# Designing a minibinder for an Imm61 family immunity protein

The target is an Imm61 family immunity protein from Mycobacteriaceae.

Target sequence: MRPDIGLTAEFECWAHEAGYEITESSSTDARAVVWNSGGEIRYFFDHHADGSVVVTSSERMGEEQFELASVVPGLVERRFIVRFSRLVRARRGLPRLSFRHSAEDIAAGYILGRQKFWGEERFTLIDPHGRTLAVVSGGQLIGTMNVVNLSIFASTNMDLIVQSLSDPEGKPLFSVRPNEEDHG

Starting binder: DVIGELYEIAEFGRDTPDEEKEEEQIKEALSKLSKKTLKKYYKTLKKNKKEFSKYGRAGKMLLKILKELIKE

Structure prediction before any mutation:
């Protein structure tokens, strides 16, 4: 087995098809780097000893910005596989998908929370047991949408997510993006 | 809805490797929309400008393109 980089084969497949490369972490650097070969964005995956993952990003070699933190590494991977899927679907000639965005769409039993994290008030996903499962980037608007999406990924298994992202119509979890606003 | 559509366009644009290609993809995504819908998108984006600016280039590009398409 190759050294453990903290990323699954499923993640790597989606990343590579989306045009990303992965620079593996070493014994002296705990961060894996997932980067677009055009050099426009780099994602740094910091796998902590307690099992949590913190992701930051750098655009055009700029300052790192907080993206996502979770005590569940698989949830981080699901979020990024969905991110990669936009490029993958475009390359396959598949329609763009529509995802749930409203606070009302949060998965049953999950709660939108708030927490100061890395110097800012950030939105959080709280699971049905009251545990803070993830901290997201974004304010009231973007942060809410990120939490809602994560709740769906957390409440579903990876196979169903991958099946839906691969399906031309996004079934069963998602749907094709409508051409006009009236469909929403 | 409108906010969800803006989010998806910005997420897609953020991963595009160069500025010209990013602009082209955002324009393609928005070109199907009526001027009425584009104005709704623009108003929503302006109201939330600070938050969308965290998408860096993609967020700024989205605002620019909406303004251009509305004026055409």
């Amino acid at each position: 087995m190759r050294p453990d980089i903290g990323l699954t084969a499923e993640f790597e497949c989606w990343a590579h098809e989306a045009g990303y490369e992965i620079t593996e972490s070493s014994s002296t650097d705990a961060r894996a780097v997932v980067w677009n070969s055009g050099g426009e964005i780099r994602y740094f995956f910091d796998h902590h000893a307690d099992g949590s993952v913190v992701v930051t990003s750098s655009e055009r070699m700029g300052e790192e910005q907080f993206e996502l933190a979770s005590v569940v590494p698989g949830l981080v991977e699901r979020r990024f596989i969905v991110r990669f899927s936009r490029l993958v679907r475009a390359r396959r000639g598949l329609p763009r998908l529509s995802f749930r965005h409203s606070a009302e769409d949060i998965a049953a039993g999950y709660i939108l929370g708030r927490q100061k994290f890395w110097g800012e008030e950030r939105f959080t996903l709280i699971d049905p047991h009251g545990r803070t499962l993830a901290v997201v980037s974004g304010g009231q608007l973007i942060g809410t949408m990120n939490v809602v999406n994560l709740s769906i990924f957390a409440s579903t298994n990876m196979d169903l997510i991958v099946q839906s992202l691969s399906d031309p119509e996004g079934k069963p979890l998602f749907s094709v993006r409508p051409n006009e606003e009236d469909h929403g | 809805d409108v906010i969800g559509e803006l989010y998806e366009i910005a997420e897609f644009g953020r991963d595009t490797p160069d500025e010209e290609k990013e602009e082209e993809q955002i324009k393609e995504a928005l070109s199907k929309l009526s001027k009425k819908t584009l104005k709704k998108y623009y108003k929503t984006l302006k109201k939330n400008k600070k938050e969308f600016s965290k998408y860096g280039r993609a967020g700024k590009m989205l605002l620019k393109i909406l303004k251009e398409l509305i004026k055409e």

All structures and binding changes here are computed predictions, not laboratory observations.

## Around the target's Glu59 and Arg83

Problem: What does Gly56Ala do in a binder loop?

Solution: The mutant scores above the starting design and becomes the current lead. Glycine only grazes the target's Glu59, whereas alanine rests against it and adds a backbone hydrogen bond. The methyl group may also steady the loop.

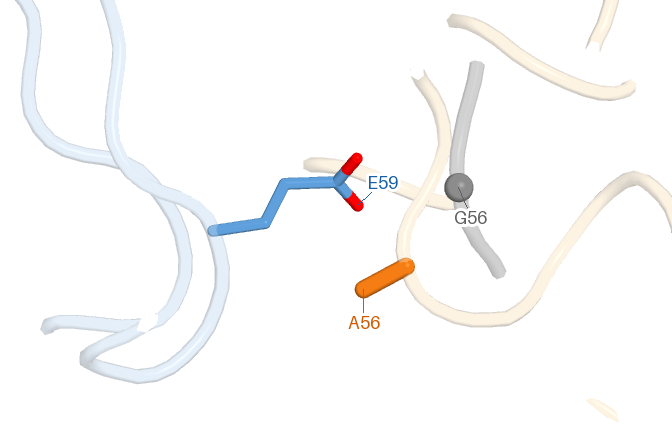
Gly56Ala beside the target's Glu59, with the old side chain gray, the new one orange and target residues blue. These views use one predicted model apiece and draw its polar contacts as dashes; the text follows the consensus of the predictions, so the two can differ.

Problem: How does Glu11Trp fare in helix 1?

Solution: The modelled interaction gets weaker, so glutamate stays. Tryptophan lies against the target's Arg79 and Arg83 but loses the salt bridge to Arg83, and the binder shifts. Bulk seems a poor substitute for negative charge here.

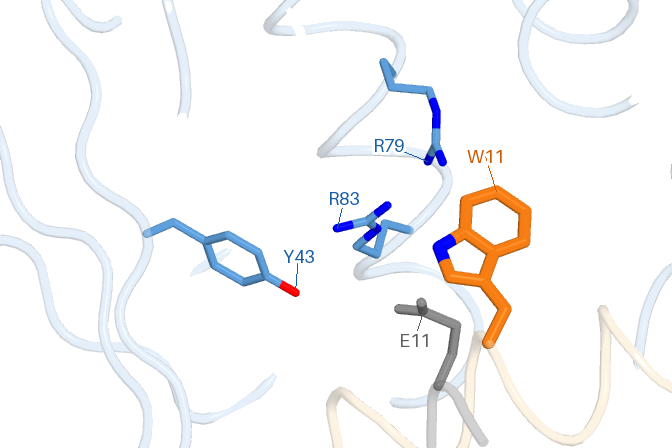
Glu11Trp with the target's Tyr43, Arg79 and Arg83.

## Along helix 1 and the following loop

Problem: What happens with Ile3Glu+Glu5Asp, early in helix 1?

Solution: This mutant is more likely to bind, by the model, and becomes the current lead. Position 3 still touches the target's Leu141, and the shorter Asp5 keeps the salt bridge to its Arg177. The binder's Glu8 gains a bridge to target Arg96, which may help, but neither replacement can be credited alone.

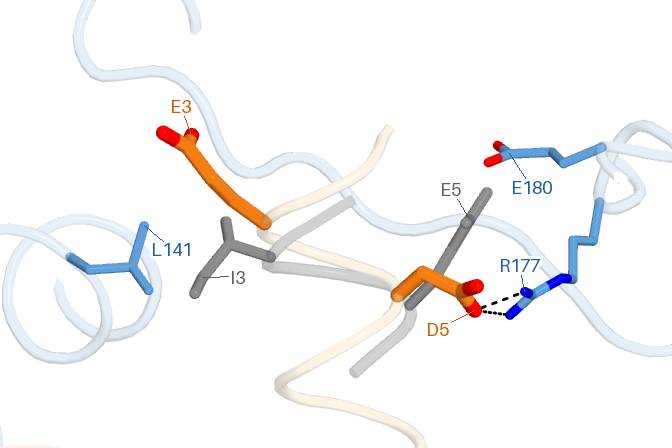
Ile3Glu+Glu5Asp with the target's Leu141, Arg177 and Glu180.

Problem: What about Glu8Lys+Glu22Thr, in helices 1 and 2?

Solution: It scores far below the current lead. Glu8's salt bridges to the target's Arg96 and Arg177 vanish, as does Glu22's to Arg60, and the binder moves. Lysine also puts positive charge near Arg177, probably adding repulsion.

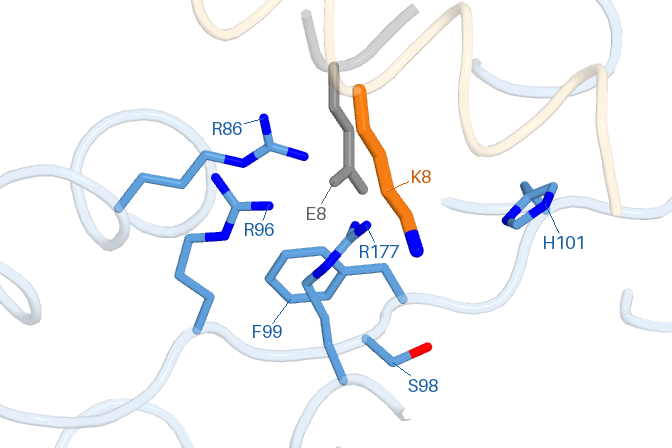
Glu8Lys with the target's Arg86, Arg96 and Arg177.

Problem: How does helix 1 respond to Glu3Lys+Asp5Asn?

Solution: The modelled interaction gets much weaker. Lys3 reaches the target's Leu141 and Met145, but neutral Asn5 cannot form the salt bridge to its Arg177. That loss is a plausible cause, though the charge reversal at position 3 may contribute.

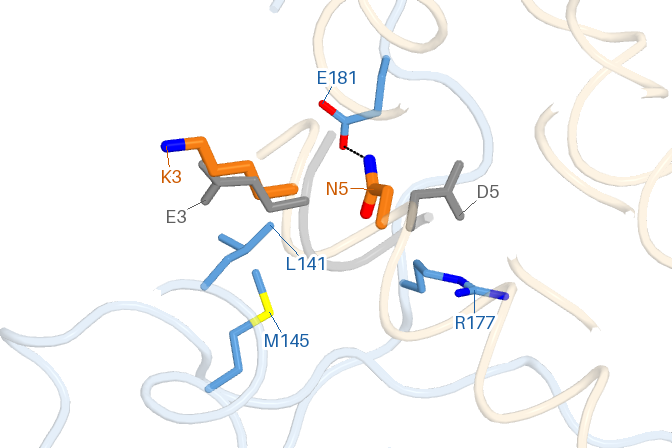
Glu3Lys+Asp5Asn with the target's Leu141, Met145 and Arg177.

Problem: What does Arg14Lys do, late in helix 1?

Solution: Binding becomes far less likely, by the model. Arginine hydrogen-bonds to the target's Ser57 and forms salt bridges with its Glu59 and Glu67. Of these links, lysine keeps only Glu67, and it sits near the target's positive Arg83 as the binder shifts. Arginine's broad guanidinium group apparently joins partners that a single amine cannot.

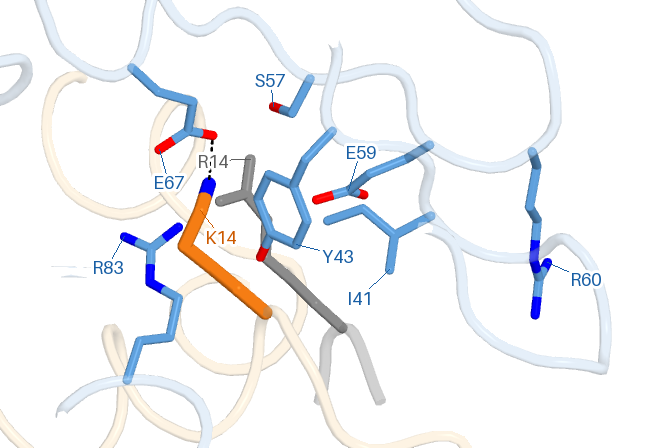
Arg14Lys with the target's Ser57, Glu59, Glu67 and Arg83.

Problem: What comes of Thr16Ile+Glu28Gln, in the loop after helix 1 and in helix 2?

Solution: The modelled interaction gets stronger, making this the current lead. Thr16's backbone hydrogen bond to the target's Arg60 is lost; Ile16 merely brushes target Arg60 and Leu87, and Gln28 skims Arg96. These contacts do not explain the gain, although the binder's Tyr7 and Glu8 now settle against the target's His101 and Phe99, respectively.

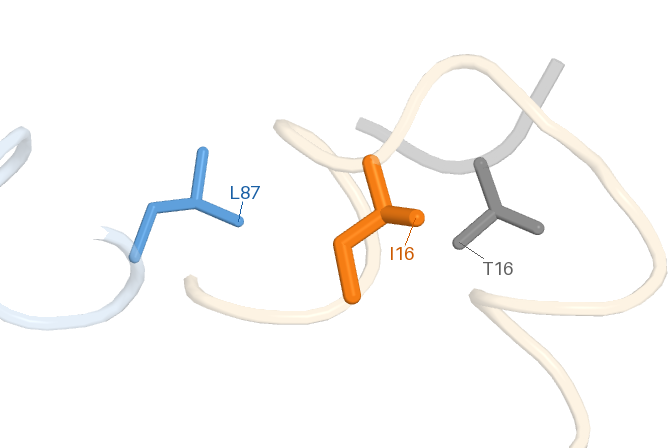
Thr16Ile with the target's Leu87.

Problem: How does Arg14Lys fare in this new background?

Solution: Again it scores far below the current lead. Lysine touches the target's Ile41 and keeps the bridge to Glu67, but loses Ser57 and Glu59. Positive charge alone appears insufficient.

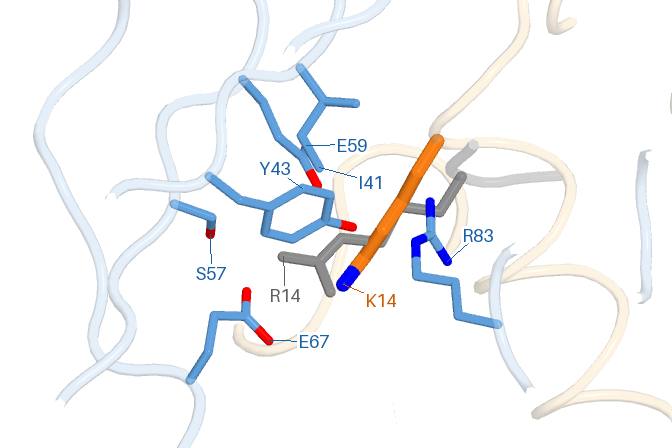
Arg14Lys with the target's Ile41, Ser57, Glu59 and Glu67.

## Where helices 1 and 3 meet the target

Problem: What is the effect of Glu51Leu+Ala56Val, in helix 3 and the next loop?

Solution: By the model, this mutant is much less likely to bind. Glu51 hydrogen-bonds to the target's backbone from Gly139 through Ile142, while leucine, lacking a carboxylate, only leans on Leu141. Val56 also loses alanine's light touch on target Glu59. The missing hydrogen bonds are a likely cause, but the replacements are not tested separately.

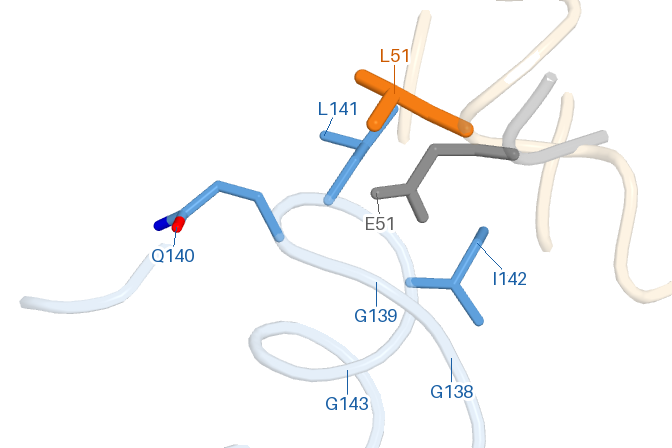
Glu51Leu with the target's Gly138 through Gly143.

Problem: What if the replacements are Arg14Lys+Lys49Glu, in helices 1 and 3?

Solution: The pair scores far below the current lead. Position 49 has no lasting target contact either way, while Lys14 trades the target's Ser57, Glu59 and Glu67 for contact with Arg83. Given its result alone, Arg14Lys could account for the drop.

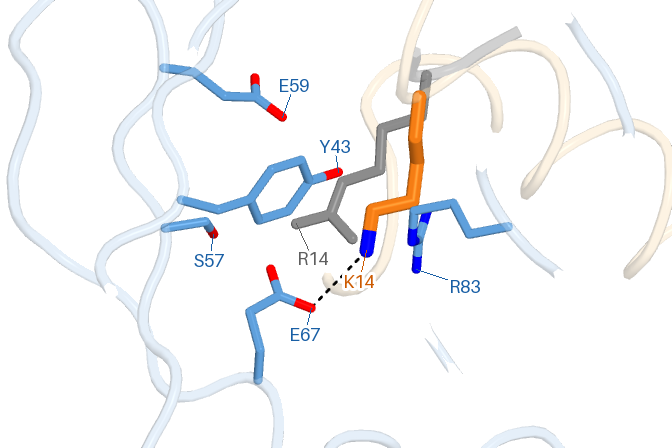
Arg14Lys with the target's Ser57, Glu59, Glu67 and Arg83.

Problem: How does Asp15Glu+Lys54Arg do in the same helices?

Solution: The modelled interaction is about unchanged, and the current lead stays. Glu15 preserves aspartate's hydrogen bonds to the target's Tyr20, Asn36 and Tyr43 and its salt bridge to Arg83. Arg54 newly reaches target Ser137 and Ile142, without a clear net benefit.

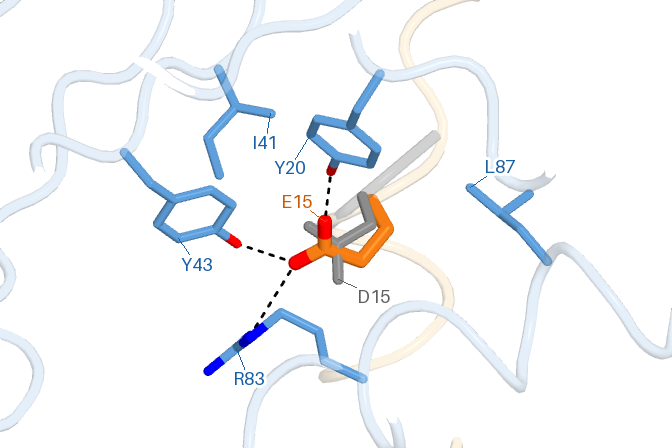
Asp15Glu with the target's Tyr20, Tyr43 and Arg83.

## Around the target's arginines and Leu141

Problem: What follows from Asp5Trp+Arg57Trp, in helices 1 and 4?

Solution: The modelled interaction weakens sharply. Trp5 lies against the target's Arg177 and Glu180 without aspartate's salt bridge, and Trp57 loses contact with target Arg60. The binder shifts and its Tyr7 leaves the target's Arg79 and Ile142, suggesting that the large rings fit poorly.

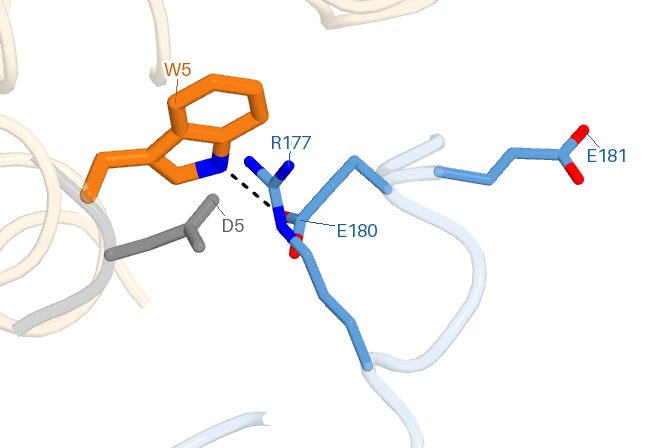
Asp5Trp with the target's Arg177, Glu180 and Glu181.

Problem: Where does Phe12Ser+Asp15Ala, in helix 1, land?

Solution: It scores below the current lead. Phe12 nestles against the target's Arg86, Leu87 and Arg96, whereas serine hardly reaches Arg86. Ala15 gives up the salt bridge to target Arg83 and the side-chain hydrogen bonds to Tyr20 and Tyr43. The binder repositions, and either loss could matter.

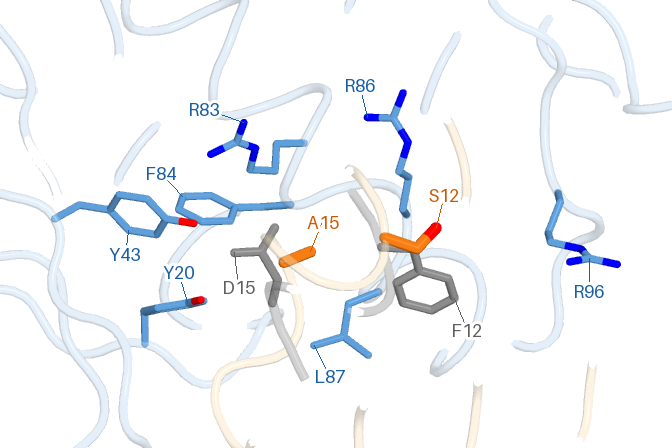
Phe12Ser+Asp15Ala with the target's Tyr20, Tyr43, Arg83, Arg86 and Leu87.

Problem: What does Lys40His+Phe52Ala do in helix 3?

Solution: Binding is far less likely, by the model. Beforehand, Lys40 hydrogen-bonds to the target's His183, and Phe52 lightly touches its Leu141 and Ile142. The mutant cannot be placed reliably, so its contacts are unknown. Phe52 might support the binder's own fold, but that is conjecture.

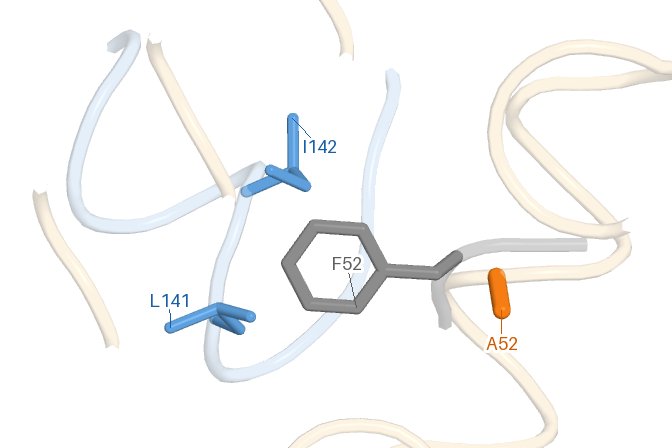
Phe52Ala with the target's Leu141 and Ile142.

Problem: How about Leu33Glu+Arg57Gln, in the loop before helix 3 and in helix 4?

Solution: This mutant scores far below the current lead. Leu33 rests on the target's Glu180, a contact that glutamate loses, perhaps through repulsion. Gln57 exchanges the target's like-charged Arg60 for a backbone hydrogen bond to Glu59, which looks favorable yet does not rescue the pair.

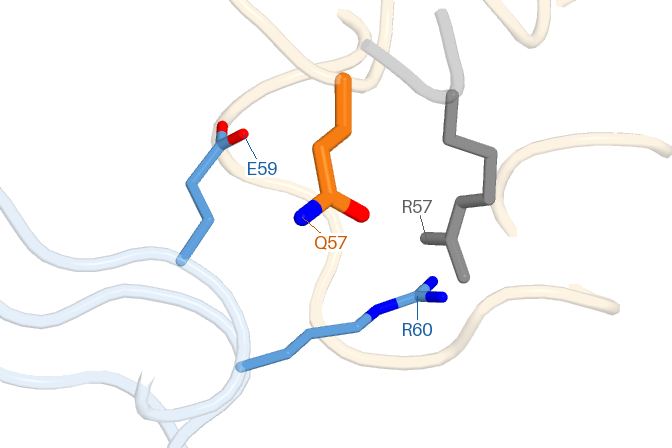
Arg57Gln with the target's Glu59 and Arg60.

Problem: What results from Glu11Lys+Ala56Thr, in helix 1 and the loop after helix 3?

Solution: The model makes binding much less likely and finds no trustworthy arrangement. In the current lead, Glu11 forms salt bridges with the target's Arg79, Arg83 and Arg86, so lysine would probably be repelled. Thr56 may also contribute.

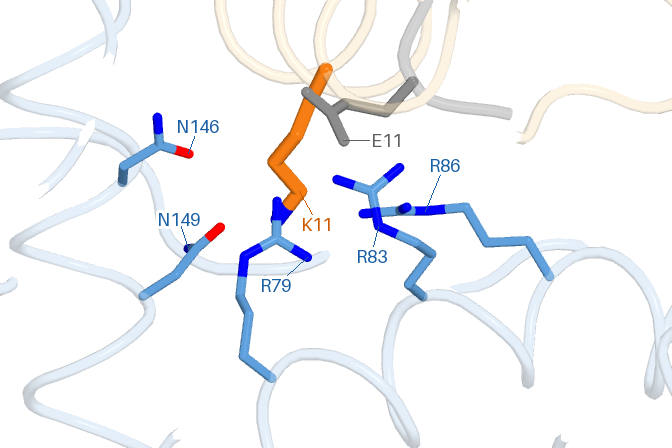
Glu11Lys laid onto the earlier design's pose, with the target's Arg79, Arg83 and Arg86.

Problem: What does Asp5Gln do by itself in helix 1?

Solution: The modelled interaction gets far weaker. Glutamine still touches the target's Arg177, but a hydrogen bond replaces the salt bridge. Since asparagine and tryptophan also lose that bridge in poorly scoring mutants, negative charge appears important here.

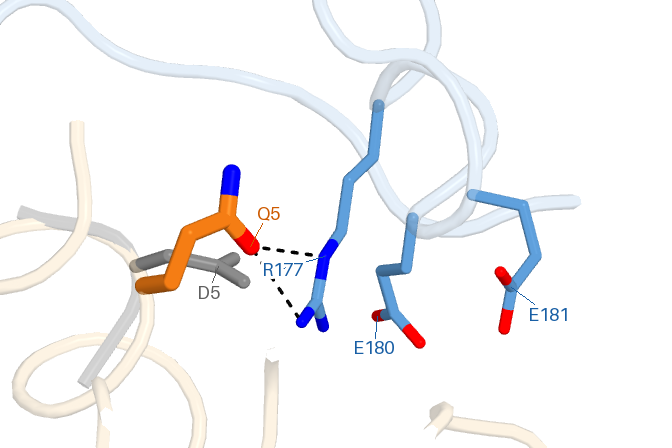
Asp5Gln with the target's Arg177, Glu180 and Glu181.

## The whole interface

The best design carries Ile3Glu+Glu5Asp+Thr16Ile+Glu28Gln+Gly56Ala. It scores far above the start, and its interface is confidently predicted.

Final binder: DVEGDLYEIAEFGRDIPDEEKEEEQIKQALSKLSKKTLKKYYKTLKKNKKEFSKYARAGKMLLKILKELIKE

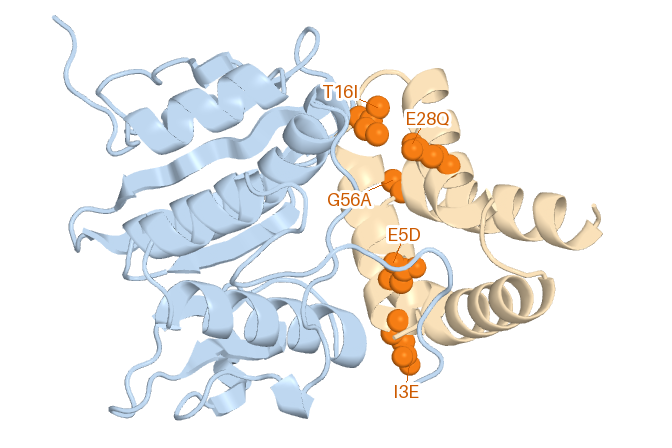
The final complex, with the target pale blue, the binder pale orange and side chains that differ from the start as orange spheres.

The predictions favor a binder whose helix 1 offers acids to the target's arginines: Asp5 to Arg177, Glu8 to Arg86, and Glu11 to Arg79, Arg83 and Arg86. Either acid appears to suit binder position 15, facing the target's Tyr20, Tyr43 and Arg83. Position 14 favors arginine over lysine, reaching target Ser57, Glu59 and Glu67 together.

Paired replacements suggest, less firmly, keeping the binder's aromatic Phe12 and its Glu51, which grips the target backbone from Gly139 to Ile142. Alanine beats glycine at binder position 56. The binder's Tyr7 is well connected but untested.

The predictions argue against neutralizing or reversing the acids at binder positions 5, 8, 11 and 15, and against trading salt bridges for bulky rings. Leu33, Lys40, Phe52 and Arg57 in the binder are also safer kept, although their individual contributions remain unresolved.